Engineer: What is the target, and where does the binder sit?

Analyst: It is a GGDEF domain-containing protein, or possibly one domain of it. The site spans its N-terminal segment, a patch of strands and neighboring helices. Every structure and binding effect here comes from computation, not experiment.

Engineer: The target sequence is: MGDFLTANRKNDAVVSVCQDNEHNTILISALNSAAERLLKYKKEALLNKPLTNILSTLVVDHIKHNLEYTESGHDLLDVLSRIINFSLIDSTGKSFYAKIKVFRTLQLTPNKINYELLIRDISMSHKLRVFRTEYLKGTRHKNHNLFGILNHDSTVLELQIVLNFALKHQMNLIIGMIGLEEANSTLTIETLKVIIEHFYKNCRADDLIGYTCENKILFILLDCDTHHVIERIYYATNTQLQKRKLPNASIAYSLQNSNSVEPDSVKLIEQLKTSLLQIDQGFFKVD

The starting binder, an 89-residue miniprotein, is: GDEEIKKAVNYIVENTADPKDGKFKLIDLFLFVAKKEGYDGQKFYANLMETDELDDLWEFSKRTKDPEKRFKKFKKLFDKIKKIVEEES

Here is the predicted structure of the unmutated complex.
Amino acid sequence: MGDFLTANRKNDAVVSVCQDNEHNTILISALNSAAERLLKYKKEALLNKPLTNILSTLVVDHIKHNLEYTESGHDLLDVLSRIINFSLIDSTGKSFYAKIKVFRTLQLTPNKINYELLIRDISMSHKLRVFRTEYLKGTRHKNHNLFGILNHDSTVLELQIVLNFALKHQMNLIIGMIGLEEANSTLTIETLKVIIEHFYKNCRADDLIGYTCENKILFILLDCDTHHVIERIYYATNTQLQKRKLPNASIAYSLQNSNSVEPDSVKLIEQLKTSLLQIDQGFFKVD
Amino acid sequence: GDEEIKKAVNYIVENTADPKDGKFKLIDLFLFVAKKEGYDGQKFYANLMETDELDDLWEFSKRTKDPEKRFKKFKKLFDKIKKIVEEES
Repeated sequence: MGDFLTANRKNDAVVSVCQDNEHNTILISALNSAAERLLKYKKEALLNKPLTNILSTLVVDHIKHNLEYTESGHDLLDVLSRIINFSLIDSTGKSFYAKIKVFRTLQLTPNKINYELLIRDISMSHKLRVFRTEYLKGTRHKNHNLFGILNHDSTVLELQIVLNFALKHQMNLIIGMIGLEEANSTLTIETLKVIIEHFYKNCRADDLIGYTCENKILFILLDCDTHHVIERIYYATNTQLQKRKLPNASIAYSLQNSNSVEPDSVKLIEQLKTSLLQIDQGFFKVD
Repeated sequence: GDEEIKKAVNYIVENTADPKDGKFKLIDLFLFVAKKEGYDGQKFYANLMETDELDDLWEFSKRTKDPEKRFKKFKKLFDKIKKIVEEES
């Protein structure tokens, strides 16, 4: 159990707030450790302070405008959900862009509403987009989607880009390859659709899925270092395949960045394919 | 043991705001415990997903701050699925 907690240590920055419409305040009521690190505040410095202490002037003005325009008693969730990217200010006065999801947790009275703000620093996603653009400089790659996923050439290219990025930024990755139980079997269209649909329901927006030669599916889980997610994907995929009386799938996977090995997407794909051919059923870590 | 599971449930609920992510972490915990107790992970997952109670567990756990109540609701659901899996064997 301690190993489970350690393996799931990627935490979102969470700031809890209470909107008190009677006193016209929005005060910070709690922070988790990830929020303290991201904002560079000790929680004691922010507890019972206005939420605006961590917001840029532009965001503050937006909140004030919308509170005045939409009349008293409106929901902070509605106001904040209209902001796509937030500019936040840390304790040093440095601003940075973040994505904030607002979750209403408890309303004890009509005048007091509790929220949790999930704050995600989008600097890493921005850096990846910049890195990708520089990597592809002077070239245009045609992305062919089969059922909404990357084609083979795009999959190999994206894997190489992500591997290089992750090495540079010490980002943990899980790279997985899905194939049928009979490792040389061709994925039918029915089976492929099931796998893709279920992957999209179980993954983050930044995670990647693509098609590889010999009808294998490759997926990339960004900022992930726990094999528990692979076990869940395996069970979820096979539950859906079994409901449709389709052949079971197996998964070969690799944890990257923990090995400090110079990345080569072609070699990694070959290692995953070779391992997949050796699995009778189940999921298997490649080293 | 039960104390470690309670800590894990508490940790997940306190450090996850997104309901989708929270439910996935709870599913991962359910499967971890099921595997450790010797149950078929595939059968356990399938039966867990047939119930609406996972959403109820998440919503309840976010409303309450009591670690014991969070654990009790987790345990109640685990024992329900365990029983179904045992009967299917």

What does K35Y do in the binder's second helix?

Analyst: K35 only grazes target E231. The swap is predicted to be severely damaging, leaving no reliable binding pose. Even with so little contact, a positive charge near that glutamate may matter.

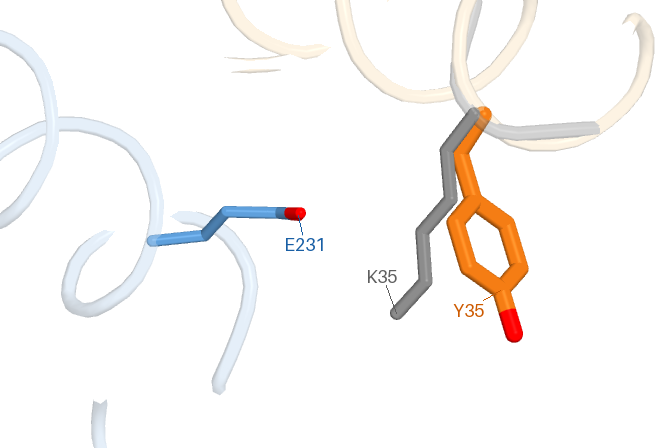
Binder swap K35Y overlaid on the earlier pose near E231, with the old side chain gray, the new one orange and target residues blue. These views use one predicted model apiece and draw its polar contacts as dashes; the text goes by what most predictions agree on, which may be fewer bonds.

Engineer: What about E50R, in the third helix?

Analyst: E50 forms a salt bridge with target K243. Computed binding goes down sharply, and the binder's placement becomes uncertain. Reversing the charge probably turns attraction into repulsion.

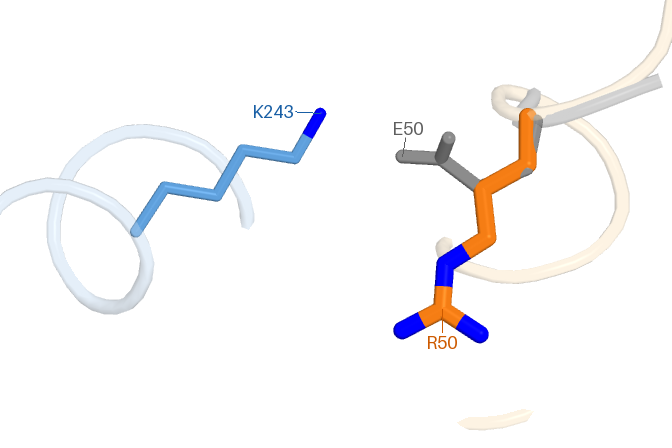
E50R overlaid on the earlier pose near target K243.

Engineer: And K35E?

Analyst: This replaces the same lysine at the edge of target E231. The modelled interface deteriorates badly, with no dependable pose. Tyrosine and glutamate both remove the positive charge, the likely common cause, and glutamate may also repel E231.

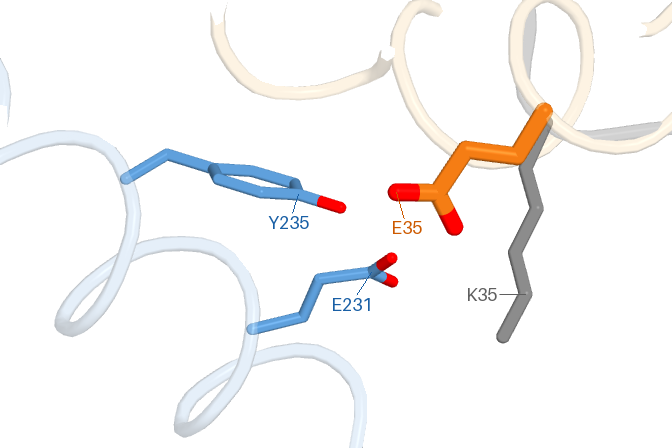
K35E overlaid on the earlier pose near target E231 and Y235.

Engineer: How does K25R fare, in the second helix?

Analyst: K25 brushes target F4 and K10. This candidate outperforms the start in silico and becomes the running best. R25 rests against target N8 and hydrogen-bonds to N11, while binder N15 and A17 gain backbone hydrogen bonds with target D12. Arginine's broad, donor-rich tip may help settle this target loop.

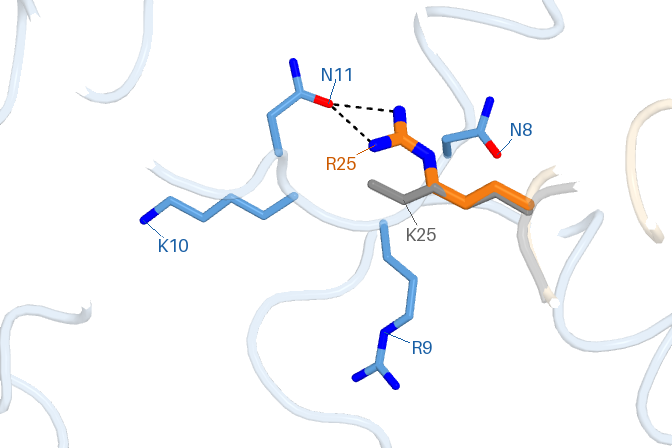
K25R beside target N8, R9, K10 and N11.

Engineer: What if that arginine becomes asparagine, R25N?

Analyst: R25 holds those contacts with target N8 and N11. The swap is predicted to be tolerated, with little change, so R25 stays. N25 only skims target F4. The bond from binder A17 to target D12 disappears, as does a contact between binder R63 and target L106. The contacts don't explain the unchanged result, but the bond from position 25 to N11 appears dispensable.

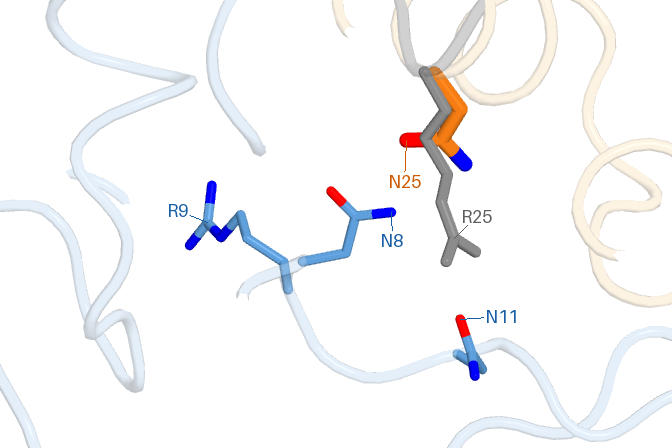
R25N beside target N8, R9 and N11.

Engineer: What does D18I do, in the loop after the first helix?

Analyst: D18 has a backbone hydrogen bond to target D12 and salt bridges with target K101 and R120. Computed binding holds about level, and the swap is not kept. I18 sits loosely by target D12, L118 and R120. Binder A17 loses contact with target V14 and F103, and binder K62 loses its salt bridge with target E116. Why these losses cost so little is unclear.

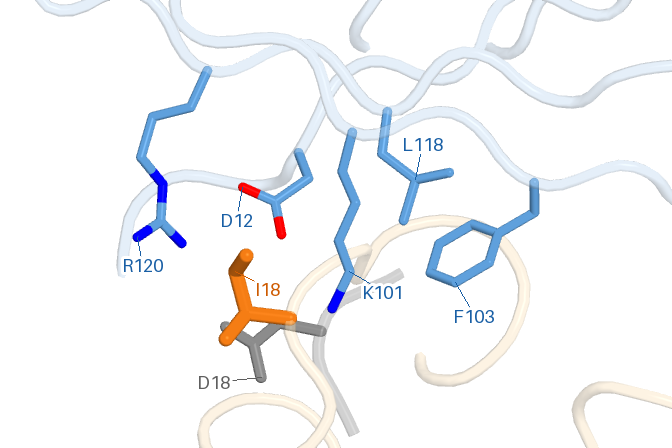
D18I among target D12, K101, F103, L118 and R120.

Engineer: And its neighbor, A17L?

Analyst: A17 lies against target V14, F103 and L118, with a backbone hydrogen bond to D12. The candidate is expected to be a stronger binder and becomes the running best. L17 keeps those contacts and also presses against target D12 and E116. Leucine probably fills this largely hydrophobic patch more fully, outweighing the contacts that binder Y45, K62 and R63 lose elsewhere.

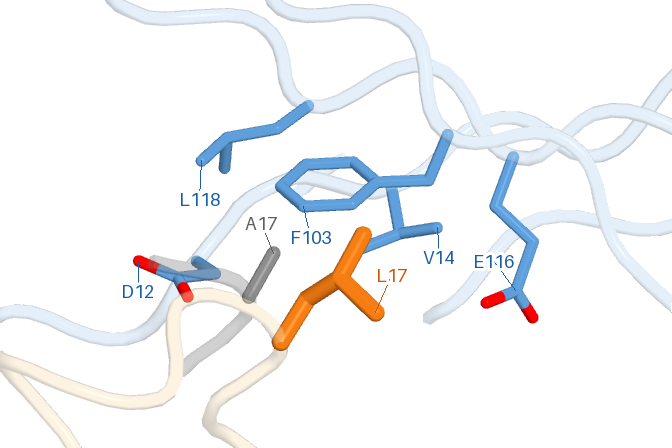
A17L among target D12, V14, F103, E116 and L118.

Engineer: What happens with Q42L, in the third helix?

Analyst: Q42 leans on target Y235 and hydrogen-bonds to both its backbone and target T239. The swap is predicted to be very damaging, and no convincing pose emerges. Leucine's side chain cannot make hydrogen bonds, which likely removes an anchor.

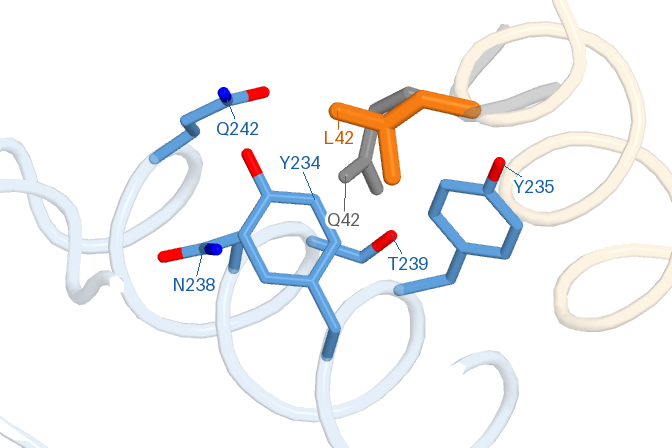
Q42L overlaid on the earlier pose near target Y234, Y235, N238, T239 and Q242.

Engineer: How about F24L, in the second helix?

Analyst: F24 nestles against target N202 and R232. The modelled interface improves, making this the running best. L24 touches the same residues, and binder Y45 regains contact with target T239. The smaller side chain may let the helices seat better, though the contacts leave the reason open.

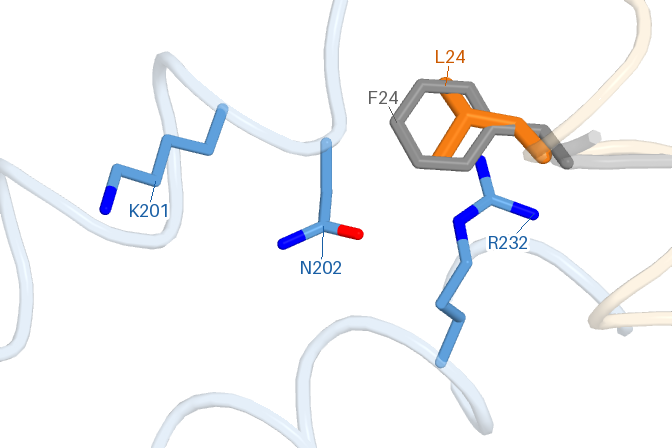
F24L beside target K201, N202 and R232.

Engineer: What does D18H do?

Analyst: In the running best, D18 has its backbone bond to target D12 and a salt bridge with target R120. The candidate underperforms in silico. H18 makes only faint contact with target D12, K101 and L118, and binder P19 slips off target F103. Isoleucine also removed the charge and was tolerated, albeit before L17 and L24, so a shifted loop may matter more than charge alone.

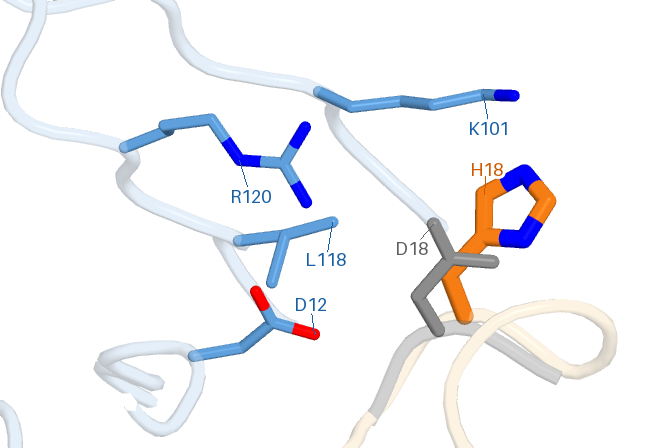
D18H among target D12, K101, L118 and R120.

Engineer: And Q42E?

Analyst: Q42 still bonds to target T239 and the Y235 backbone. Computed binding goes down steeply, without a trustworthy pose. Glutamate has nearly glutamine's shape but cannot donate a hydrogen bond to a backbone carbonyl. Together with leucine, this suggests that the amide is what counts.

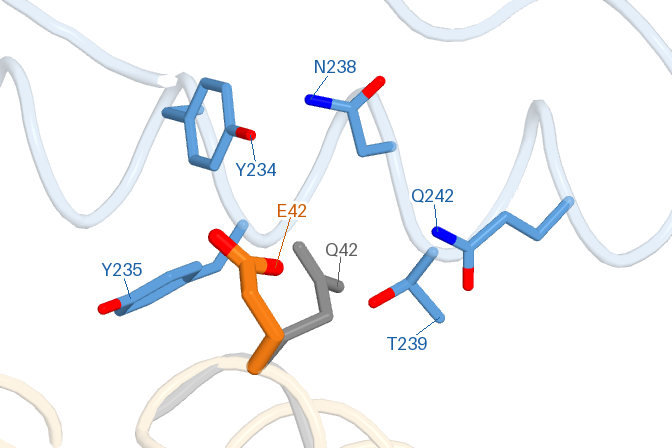
Q42E overlaid on the earlier pose near target Y234, Y235, N238, T239 and Q242.

Engineer: What about T16V, in the binder's loop?

Analyst: T16 has only marginal contact with target D12. The candidate is expected to be a much weaker binder. V16 is just as peripheral, but binder N15 and D18 lose their backbone bonds to D12, and binder P19 leaves target F103. Valine has a methyl where threonine has a hydroxyl, so that hydroxyl may help shape the loop.

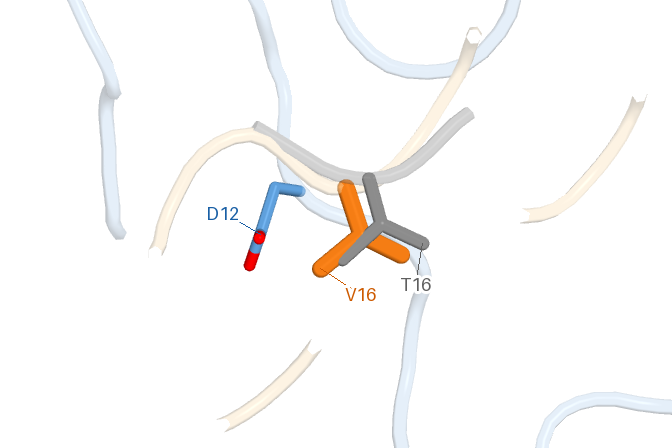
T16V beside target D12.

Engineer: How does Q42F fare?

Analyst: It replaces the glutamine bonded to target Y235 and T239. The modelled interface deteriorates, though less than with leucine or glutamate. F42 spreads across target Y235, N238, T239 and Q242. Binder K20 gains contact with target K201, while binder Y45 loses target T239. The ring's packing seems to make up only partly for the missing hydrogen bonds.

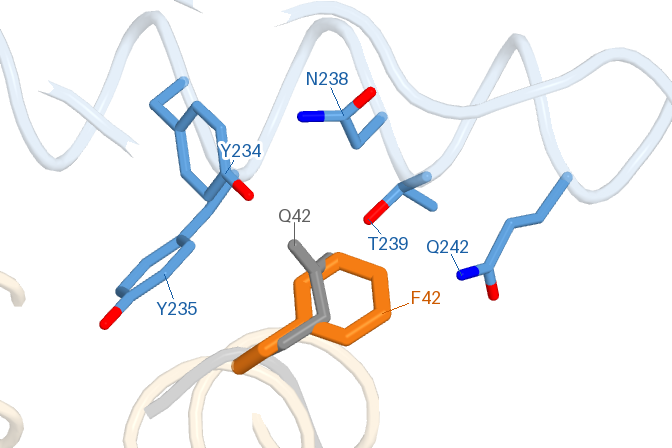
Q42F beside target Y234, Y235, N238, T239 and Q242.

Engineer: What does D28H do, in the second helix?

Analyst: D28 sits against target F4 and H228 and forms a salt bridge with target R232. This candidate underperforms heavily in silico, and its pose is unresolved. Histidine gives up the negative charge and probably crowds a snug position.

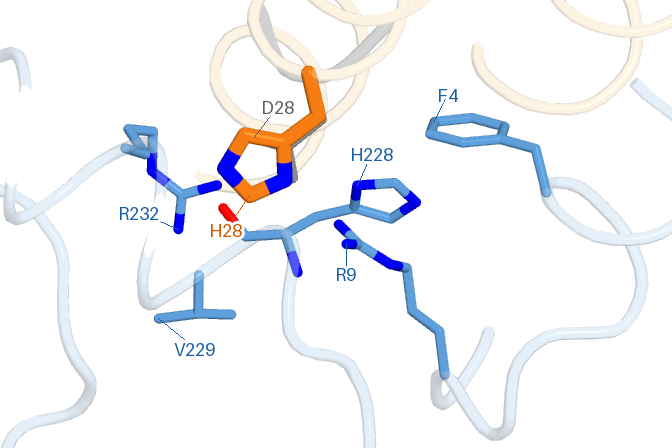
D28H overlaid on the earlier pose near target F4, R9, H228, V229 and R232.

Engineer: And E50R, this time on the current running best?

Analyst: E50 still pairs with target K243. Computed binding goes down, less drastically than before. R50 finds no lasting partner on the target, again consistent with that lysine preferring an acidic neighbor.

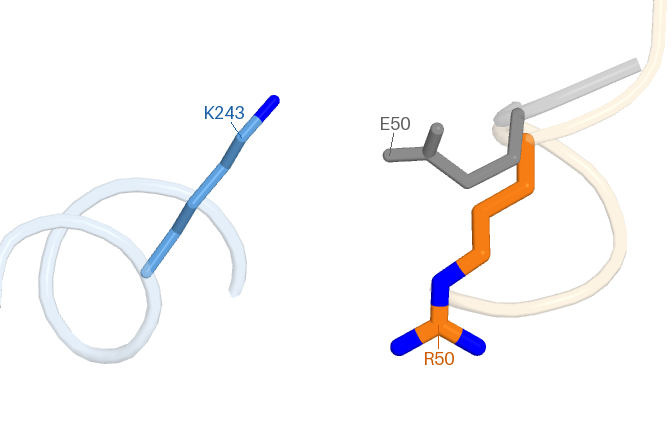
E50R beside target K243.

Engineer: What about A46L, in the third helix?

Analyst: A46 just reaches target T239. The swap is predicted to be highly damaging. L46 makes fuller contact with T239, so the contacts alone don't explain the drop. There may be too little room for leucine between the helices.

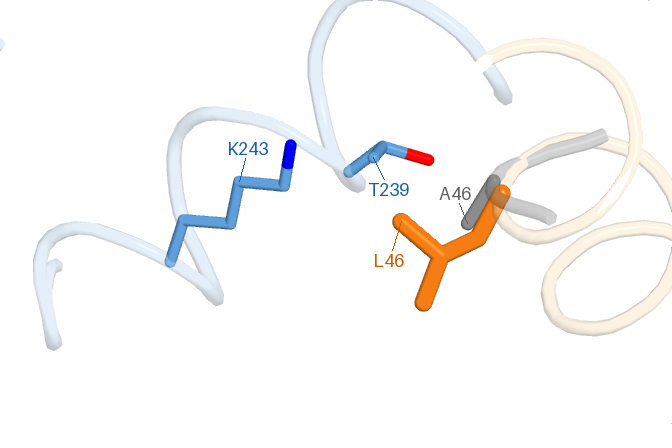
A46L beside target T239 and K243.

Engineer: Which design is best overall?

Analyst: The one carrying K25R, A17L and F24L. It is expected to be a much stronger binder than the start, and its modelled interface is confident. Its sequence is: GDEEIKKAVNYIVENTLDPKDGKLRLIDLFLFVAKKEGYDGQKFYANLMETDELDDLWEFSKRTKDPEKRFKKFKKLFDKIKKIVEEES

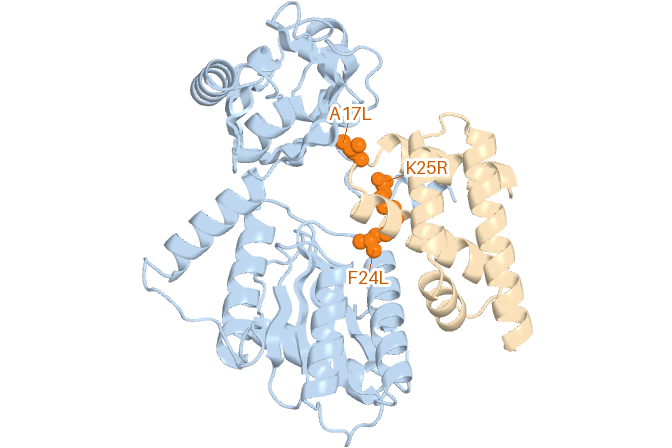
The final complex, with the target pale blue, the binder pale orange and the side chains that differ from the start as orange spheres.

Engineer: What does this target want from a binder?

Analyst: The predictions favor hydrophobic contact framed by matched polar groups. Leucine at binder position 17 covers target V14, F103 and L118, and leucine is preferred to phenylalanine at 24. Binder L29 and F32 cover target M1 and F4, and L31 and Y45 meet target Y235, though no swap tests these.

They also favor acids at binder 28 and 50, facing target R232 and K243, and lysine at 35, which forms a salt bridge with target E231 in the final model. Binder 42 does best as glutamine, bonding to target Y235 and T239. Threonine at 16 appears to support the loop's backbone bonds to target D12. Position 25 accepts arginine or asparagine, and 18 is somewhat forgiving.

The changes predicted to be worth avoiding are removing or reversing the charges at 28, 35 and 50, losing the amide at 42 or the hydroxyl at 16, histidine at 18, and added bulk at 46.